# Side-chain changes in a minibinder against a DUF2622 domain-containing protein

The target is a DUF2622 domain-containing protein from Morganellaceae.

Target sequence: FLMTQYAVRVELYNADYDDYDDLHKKMSGILMNRYVTYGDGSKLDLPNGTYVGNSHLTTEQLRDEVRRISKPLSLTKDASVIVFAISDWAAFLYQSK

Starting binder sequence: SSEELVEKVAKLAEEYVEDGDEEKLEELFEEMEEIFGKYLDEIEIIIYVDNLVNLYEFIKQWPDNPKLKKEYEKKLEETKKKLEKILEEN

Structure prediction before any mutation:
């Protein structure tokens, strides 16, 4: 069984901030978080529509689940979804409020 | 009882996190399929296993941050309750 680290980018169409808040909550339910946690326990937000997490799902399974989650939140067309299996990341980010 | 069955799978997740024993992870997936396979599909089973494993990993990772630990312990309890409801409602 393979646990893979993923980055996910989702773009919703004709969505507002409340729709993105709903997206963040649903994504956290599959452990794709809008933030990263640093060594001191602080949470730093990823750019909007960007998520990082770990899962035993395959890349295609995760893509399909993210599309299912995002579909009711994207109005004029289905959300754009891309999933990356990643080995590392680096960022300059701001703390969550 | 539903609580006993859920605690069985939660214990396997906790043991896997403590030991890193891949046979425990295999047993966890097998027990999840045996207990929940009539109610959950393969993707849902993987998501619940991911939730249990990652929550125990986060709790282990932050032993000196009681606020984070309490937050993740609450999420773990919520996950266990969702699994219990699946058994109780079917």
């Amino acid at each position: 069984f393979l646990m893979t680290q993923y980055a996910v980018r989702v773009e919703l169409y004709n969505a507002d901030y409340d729709d993105y808040d709903d997206l963040h909550k649903k994504m956290s339910g599959i452990l794709m978080n809008r933030y990263v946690t640093y060594g001191d326990g602080s949470k730093l937000d990823l750019p909007n529509g960007t998520y990082v997490g770990n899962s035993h799902l395959t890349t295609e399974q995760l893509r399909d689940e993210v599309r299912r989650i995002s579909k009711p939140l994207s109005l004029t067309k289905d959300a754009s979804v891309i999933v990356f299996a990643i080995s590392d990341w680096a960022a300059f980010l701001y703390q969550s409020k | 009882s539903s609580e006993e069955l859920v605690e069985k799978v939660a214990k396997l997740a906790e043991e896997y996190v403590e030991d890193g024993d891949e046979e425990k992870l295999e047993e966890l997936f097998e027990e999840m399929e045996e207990i929940f396979g009539k109610y959950l599909d393969e993707i849902e089973i993987i998501i619940y296993v991911d939730n249990l494993v990652n929550l125990y990993e986060f709790i282990k990772q932050w032993p000196d941050n009681p606020k984070l630990k309490k937050e993740y312990e609450k999420k773990l309890e919520e996950t266990k309750k969702k699994l219990e409801k699946i058994l109780e409602e079917n």

Every structure and outcome here is a computed prediction, not a laboratory measurement.

Design 1. It would seem that p.Phe29Arg/p.Ile46Ala leaves predicted affinity far lower. In the starting binder, Phe29 on helix 2 packs against the target's Phe1 and His56, while Ile46 on helix 3 meets its His56 and Leu57. The variant has no reliable bound arrangement. Trading a ring for a charge and shortening its neighbor probably strips away a nonpolar surface. The starting binder remains the working design.

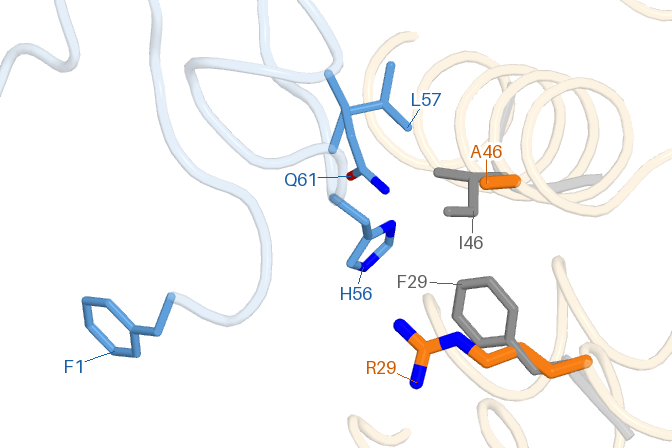
Binder changes p.Phe29Arg/p.Ile46Ala near target Phe1, His56, Leu57 and Gln61, with old side chains gray, new ones orange and target residues blue. Only one of the repeated predictions is pictured each time, with dashes for its possible hydrogen bonds; the text goes by what most predictions agree on, which may be fewer bonds.

Design 2. With p.Ile43Val/p.Asp50Ala/p.Glu71Gly in place, the binder plausibly binds much worse, as no dependable complex is predicted. Ile43 normally rests on target Leu57 and Gln61. Asp50, in helix 3, hydrogen-bonds to target Ser55 and His56, including the latter's backbone, and Glu71 in helix 4 forms a salt bridge with target Lys43. Alanine and glycine cannot supply those side-chain bonds, though the three changes cannot be weighed separately.

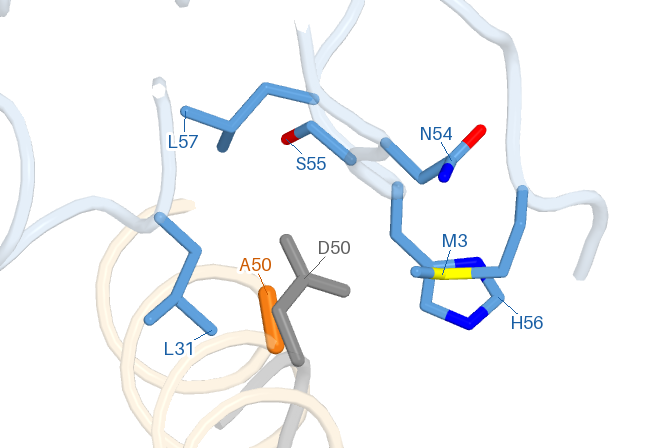
Binder change p.Asp50Ala near target Leu31, Ser55 and His56.

Design 3. My guess from the prediction is that p.Glu22Asp/p.Ile46Met/p.Glu71Lys greatly weakens binding. The binder's loop residue Glu22 only grazes target Phe1, so the other changes are likelier reasons why the complex becomes uncertain. Methionine puts a flexible chain where branched Ile46 meets target His56 and Leu57, and Lys71 could repel the target's Lys43.

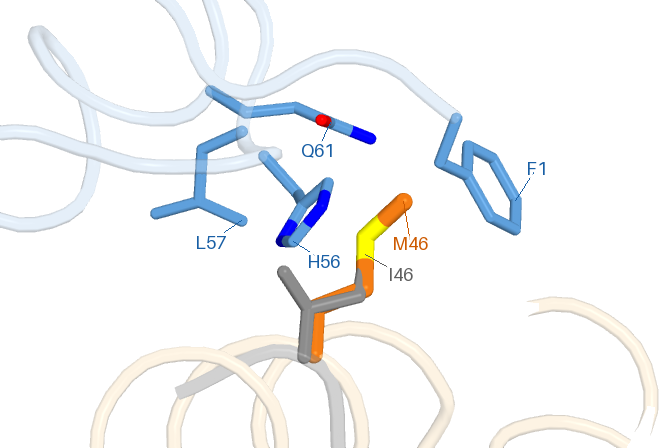
Binder change p.Ile46Met near target His56, Leu57 and Gln61.

Design 4. Swapped into the working design, p.Leu25Pro/p.Asn54Glu is predicted to boost binding. Leu25 in helix 2 packed on target His56, whereas proline just brushes target Phe1. Binder Tyr16, from helix 1, now packs against His56 and hydrogen-bonds to it. Glu54 keeps asparagine's contact with target Leu31. Elsewhere, Ile43 replaces Ile47 against target Glu65, and Asp50 stops packing on His56 but keeps its hydrogen bonds. Proline may make room for the tyrosine, although neither change is tested alone. This becomes the working design.

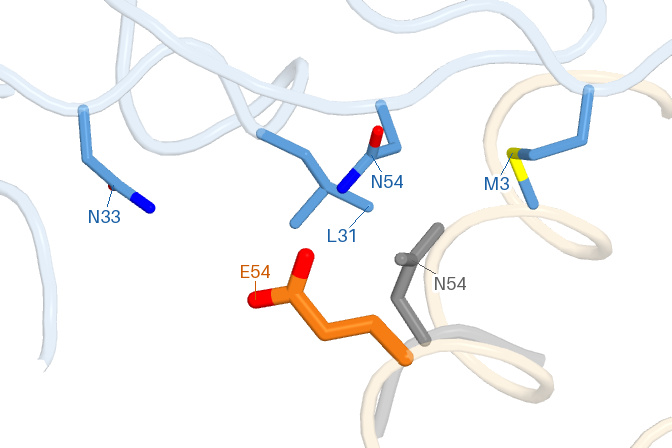
Binder change p.Asn54Glu near target Met3, Leu31, Asn33 and Asn54.

Design 5. It would seem that p.Glu26Asp/p.Phe29Arg/p.Asp50Asn leaves expected affinity much lower, with the binder's placement unresolved. Glu26 in helix 2 has only a glancing contact with target Phe1, but arginine again removes the ring that meets Phe1 and His56. Asparagine resembles Asp50 in size, yet lacks its charge and turns one hydrogen-bond acceptor into a donor, which may not suit target Ser55 and His56.

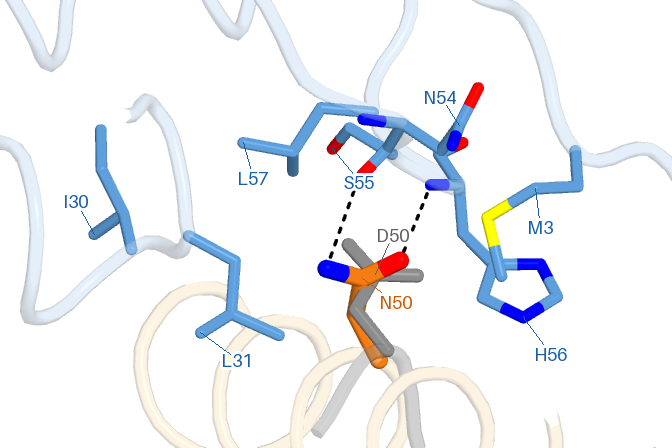
Binder change p.Asp50Asn near target Ser55, His56 and Leu57.

Design 6. With p.Tyr16Phe/p.Ile47Val/p.Asp50Ser in place, the modelled binder plausibly binds far worse. Each change trims a contacting side chain. Phenylalanine lacks the hydroxyl Tyr16 can offer target His56, valine has less reach toward target Ile30, and serine is shorter than Asp50 and uncharged. No convincing complex forms, perhaps because these losses add up.

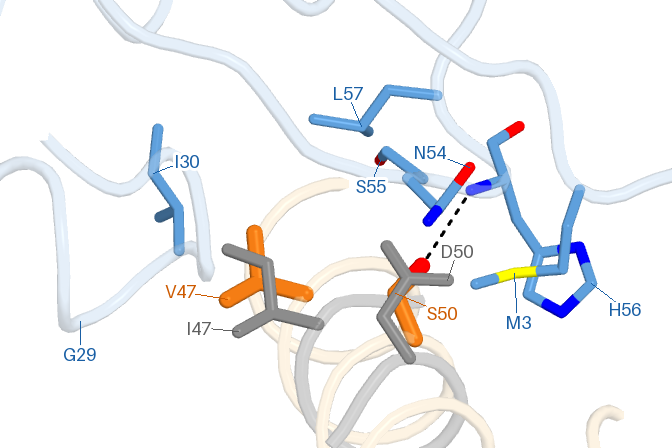
Binder changes p.Ile47Val/p.Asp50Ser near target Gly29, Ile30, Ser55 and His56.

Design 7. My guess is that p.Glu54Ile/p.Phe58Ser/p.Leu68Ser leaves predicted binding about unchanged. Ile54 keeps the contact with target Leu31 and also reaches the target's Met3 and Asn54. The serines give up the packing of Phe58 (helix 3) on target Thr37 and of Leu68 (helix 4) on target Gly41. Either the gain offsets the losses or these contacts matter little. Design 4 remains the working design.

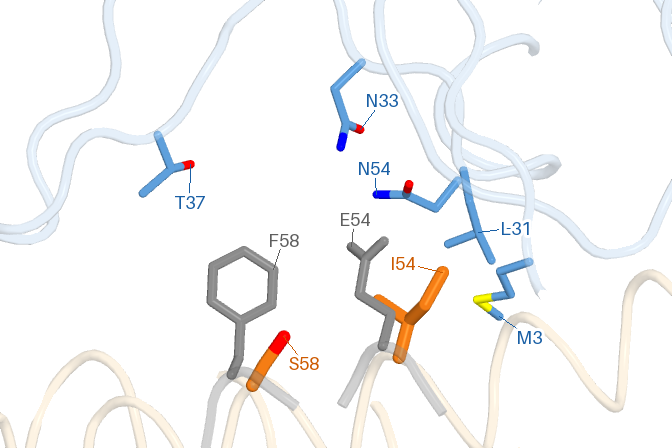
Binder changes p.Glu54Ile/p.Phe58Ser near target Met3, Leu31, Thr37 and Asn54.

Design 8. Swapped into the working design, p.Phe29Thr/p.Ile43Leu/p.Asp50Lys sharply impairs computed binding and leaves no trustworthy complex. Threonine offers much less surface to target Phe1 and His56, and leucine moves the branch point of a side chain lying on target Leu57, Gln61 and Glu65. Lysine puts a long, positive donor where Asp50 accepts a hydrogen bond from the target backbone, probably a poor match.

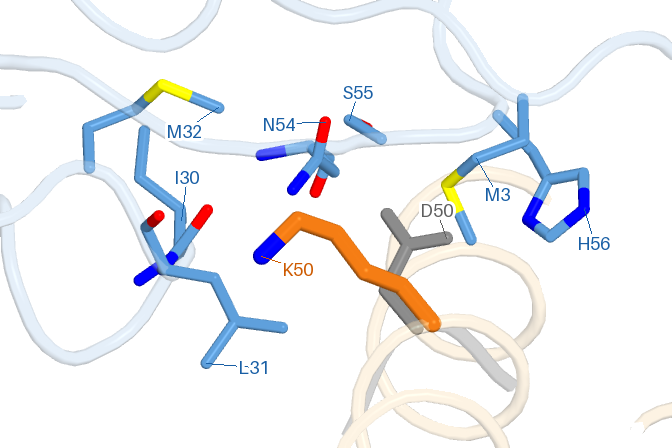
Binder change p.Asp50Lys, laid onto the earlier design's pose, near target Leu31, Ser55 and His56.

Design 9. It would seem that p.Ile47Arg/p.Asp50Asn leaves modelled affinity far lower. These residues sit a turn apart on helix 3, with Ile47 against target Ile30 and Asp50 bonded to target Ser55 and His56. Arginine brings bulk and charge to a nonpolar contact, while asparagine alters the bonding beside it. Either could explain why the binder finds no definite position.

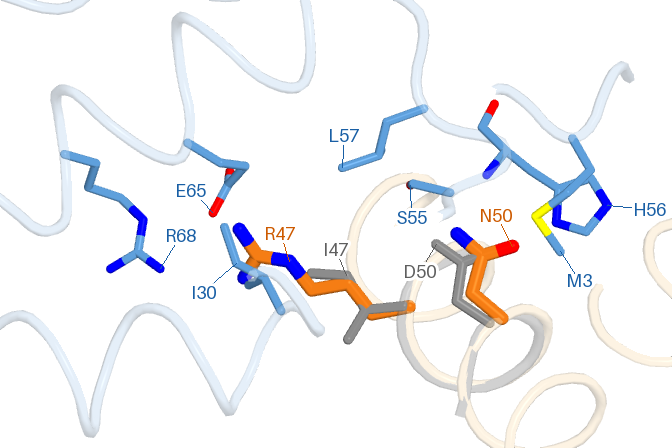
Binder changes p.Ile47Arg/p.Asp50Asn, laid onto the earlier design's pose, near target Ile30, Ser55, His56 and Glu65.

Design 10. With p.Glu26Ile/p.Glu54Asn in place, the binder plausibly binds much worse, and the predicted complex is unreliable. The contacts do not explain this. Glu26 only skims target Phe1, and asparagine at binder position 54 already packed on target Leu31 in the starting design.

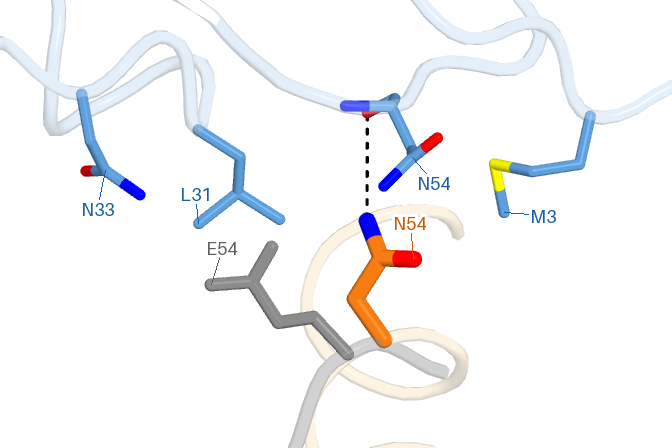
Binder change p.Glu54Asn near target Met3, Leu31, Asn33 and Asn54.

Design 11. My guess is that p.Phe29Tyr/p.Leu68Phe weakens predicted binding severely. Both changes add bulk: a hydroxyl on the ring that meets target Phe1 and His56, and a ring where Leu68 lies against target Gly41. Crowding at either place, or burial of the hydroxyl, is possible, but there is no credible bound structure to inspect.

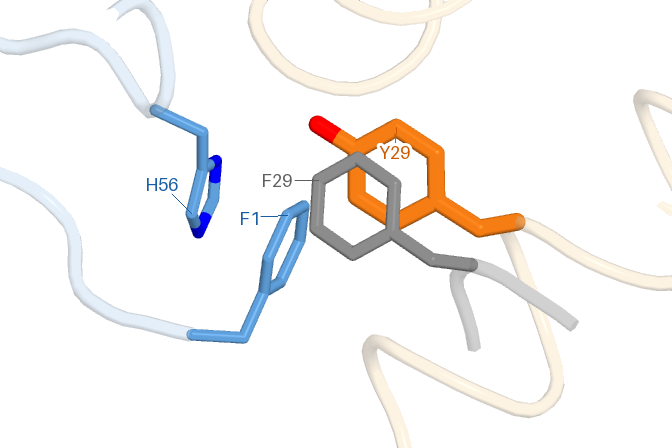
Binder change p.Phe29Tyr near target Phe1 and His56.

Design 12. Swapped into the working design, p.Ile43Val/p.Glu54Asn/p.Lys69Met boosts predicted binding. The shorter Val43 only brushes target Leu57, Gln61 and Glu65, and Ile47 regains its contact with Glu65. Binder Asn54 packs on target Leu31 and adds a hydrogen bond to the backbone of the target's own Asn54, while binder Asn51 bonds to the backbone of target Gly29. Position 69, in helix 4, makes no lasting contact before or after. Helix 3 may be sitting more snugly. Since Val43 and Asn54 are tolerated here, their companion changes look more suspect in designs 2 and 10. All three changes enter the working design.

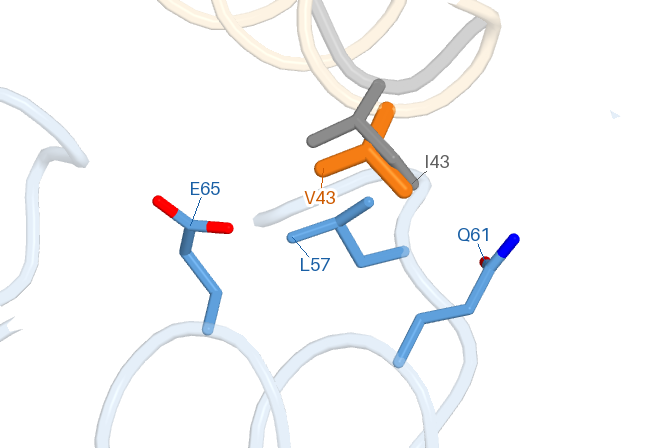
Binder change p.Ile43Val near target Leu57, Gln61 and Glu65.

Design 13. It would seem that p.Tyr16Asn/p.Phe29Leu/p.Ile46Met leaves computed affinity much lower. All three original side chains pack on target His56. The variant removes both aromatic rings and replaces the branched isoleucine with a floppier chain, probably dismantling the histidine's surroundings. No stable placement emerges.

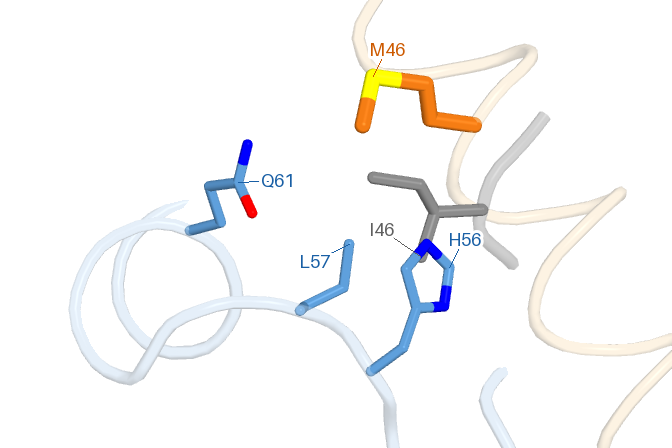
Binder change p.Ile46Met near target His56, Leu57 and Gln61.

Design 14. With p.Pro25Leu/p.Trp62Tyr/p.Asn65His in place, the binder plausibly binds far worse in the prediction. In the working design, Pro25 packs on target Phe1. In the binder's loop after helix 3, Trp62 covers target Thr37, Tyr38 and Gly39 and bonds to the Gly39 backbone, while Asn65 grazes target Asp40 and Gly41. None of the replacements holds a contact, and the binder shifts. Tyr16 leaves target His56 and Phe29 leaves target Phe1, which now meets binder Leu83 and Glu84; binder Glu3 pairs with target Arg68. Leu25 may displace Tyr16, but the cause is not isolated.

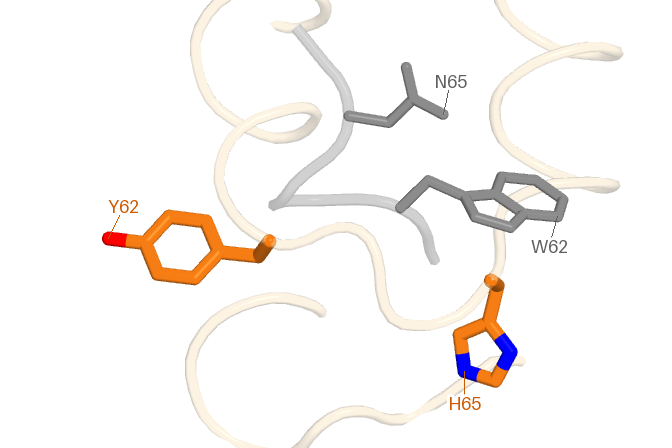
Binder changes p.Trp62Tyr/p.Asn65His, with the old binder laid onto the new pose and no target residue close enough to draw.

Design 15. My guess is that p.Phe29Asp/p.Ile47Ala greatly weakens modelled binding. Aspartate puts a small, charged group where a ring met target Phe1 and His56, and alanine is probably too short to replace Ile47 against target Ile30 and Glu65. With nonpolar surface gone from both helices, the complex is no longer well defined.

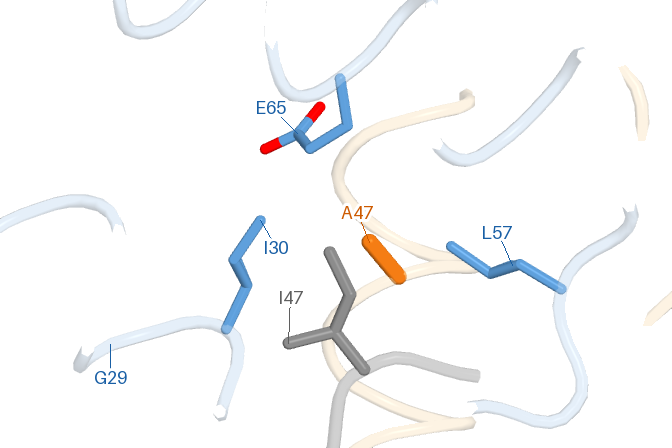
Binder change p.Ile47Ala near target Gly29, Ile30, Leu57 and Glu65.

Design 16. Swapped into the working design, p.Glu26Asp/p.Asp50Phe is expected to impair binding heavily, and no clear docking position remains. Glu26 now packs on target Phe1, which aspartate may not reach. Phenylalanine's side chain can make none of Asp50's hydrogen bonds to target Ser55 and His56, and may be too large for the space.

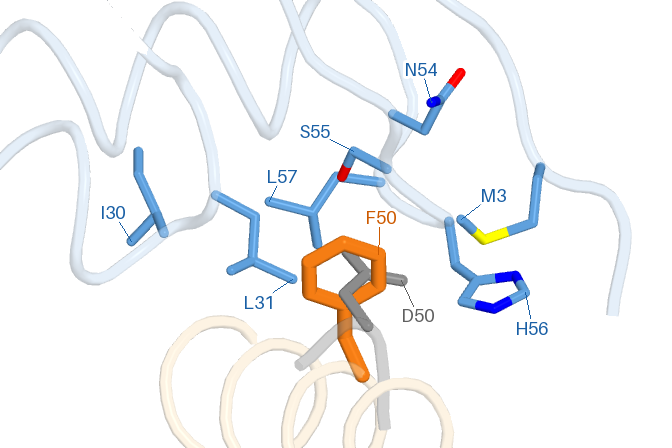
Binder change p.Asp50Phe near target Leu31, Ser55, His56 and Leu57.

Design 17. It would seem that p.Asp50Glu/p.Asn51Lys/p.Glu71Arg leaves predicted affinity far lower. Glutamate keeps Asp50's charge, but its extra carbon may misplace it against target Ser55 and His56. Lysine replaces the compact Asn51, which bonds to the target's Gly29 backbone and packs on its Leu31. Arg71 turns the salt bridge with target Lys43 into a meeting of like charges. Any of these could account for the uncertain complex.

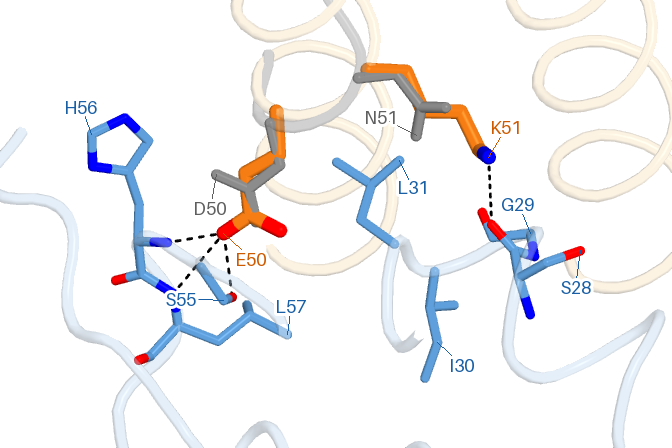
Binder changes p.Asp50Glu/p.Asn51Lys near target Gly29, Leu31, Ser55 and His56.

Design 18. With p.Glu26Asp/p.Val43Tyr/p.Asn65Tyr in place, the computed binder plausibly binds much worse and has no settled position. Val43 lies lightly against target Leu57, Gln61 and Glu65, as Asn65 does against target Asp40 and Gly41. A light contact need not mean spare room, and either tyrosine may crowd the target. Shortening Glu26 could also cost its packing on target Phe1.

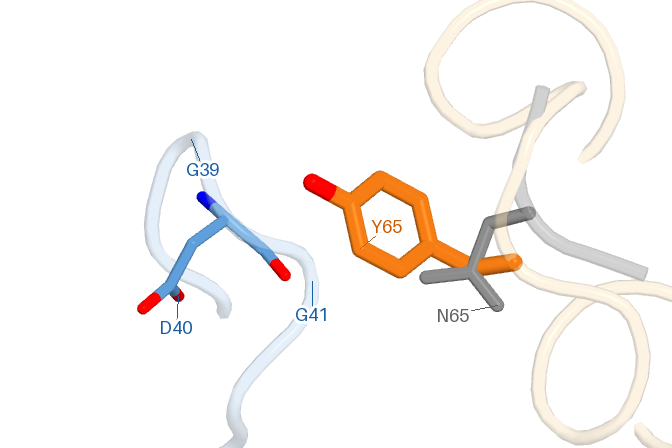
Binder change p.Asn65Tyr near target Gly39, Asp40 and Gly41.

Design 19. My guess from the prediction is that p.Trp62Tyr/p.Lys75Met strengthens binding. Tyr62 still packs on target Thr37 and Gly39, and reaches Gly41 as well. Its hydrogen bond goes to the backbone of target Tyr38, whereas tryptophan's went to Gly39. A flat ring with a polar tip may suit this glycine-rich stretch, where the backbone is accessible. Met75 in helix 4 just touches target Leu31, where lysine had no steady contact, so it may share the credit. Tyr62 alone is thus unlikely to explain design 14. Both changes are kept.

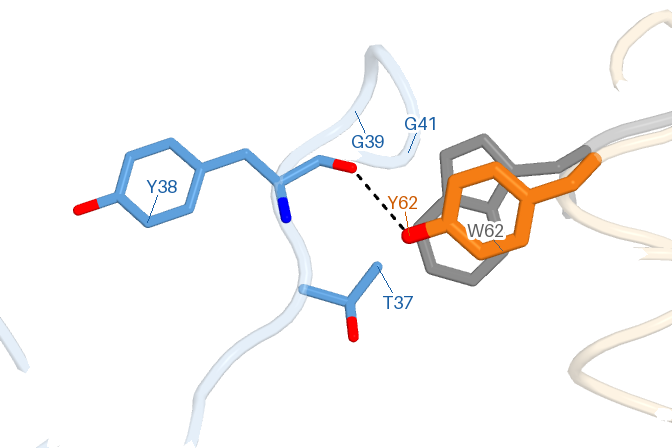
Binder change p.Trp62Tyr near target Thr37, Tyr38, Gly39 and Gly41.

Design 19 is the best overall, with a confidently modelled interface and far better predicted binding than the start. It carries p.Leu25Pro/p.Ile43Val/p.Trp62Tyr/p.Lys69Met/p.Lys75Met, and position 54 is back to asparagine.

Final binder sequence: SSEELVEKVAKLAEEYVEDGDEEKPEELFEEMEEIFGKYLDEVEIIIYVDNLVNLYEFIKQYPDNPKLMKEYEKMLEETKKKLEKILEEN

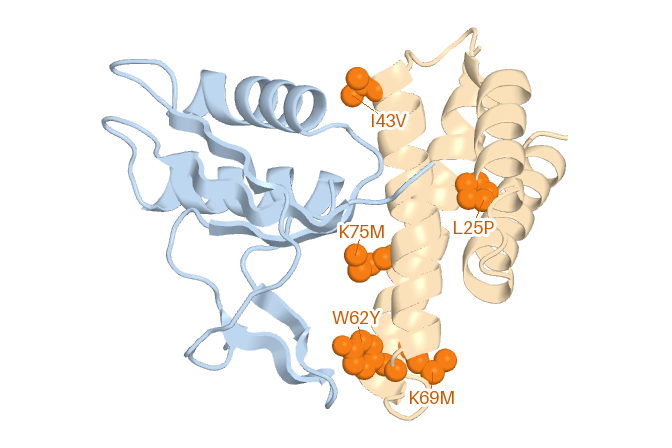
The final complex, with the target pale blue, the binder pale orange and side chains that differ from the start as orange spheres.

The predictions favor a binder that surrounds the target's His56. Aspartate at binder position 50 hydrogen-bonds to it and to target Ser55, while Tyr16, Phe29 and Ile46 pack around it. Pro25, Glu26 and Phe29 also meet target Phe1. Every design replacing Asp50 or Phe29 fares far worse, even with similar side chains, although other changes always come along.

Along helix 3, the predictions favor branched nonpolar residues at 46 and 47 for target Leu57 and Ile30, a small valine at 43, and asparagines at 51 and 54 that bond to target backbone on either side of their shared contact, target Leu31. Farther along, they favor tyrosine at 62 over target Thr37 to Gly41 and an acid at 71 facing target Lys43. Position 54 accepts varied side chains, and binder positions 58 and 68 tolerate serine, at least alongside Ile54.

The changes to avoid, as far as these combined tests show, are replacing the residues around target His56, shrinking or charging binder Ile47, altering Glu26, placing a positive charge at 71, and adding bulky rings at 43, 65 or 68.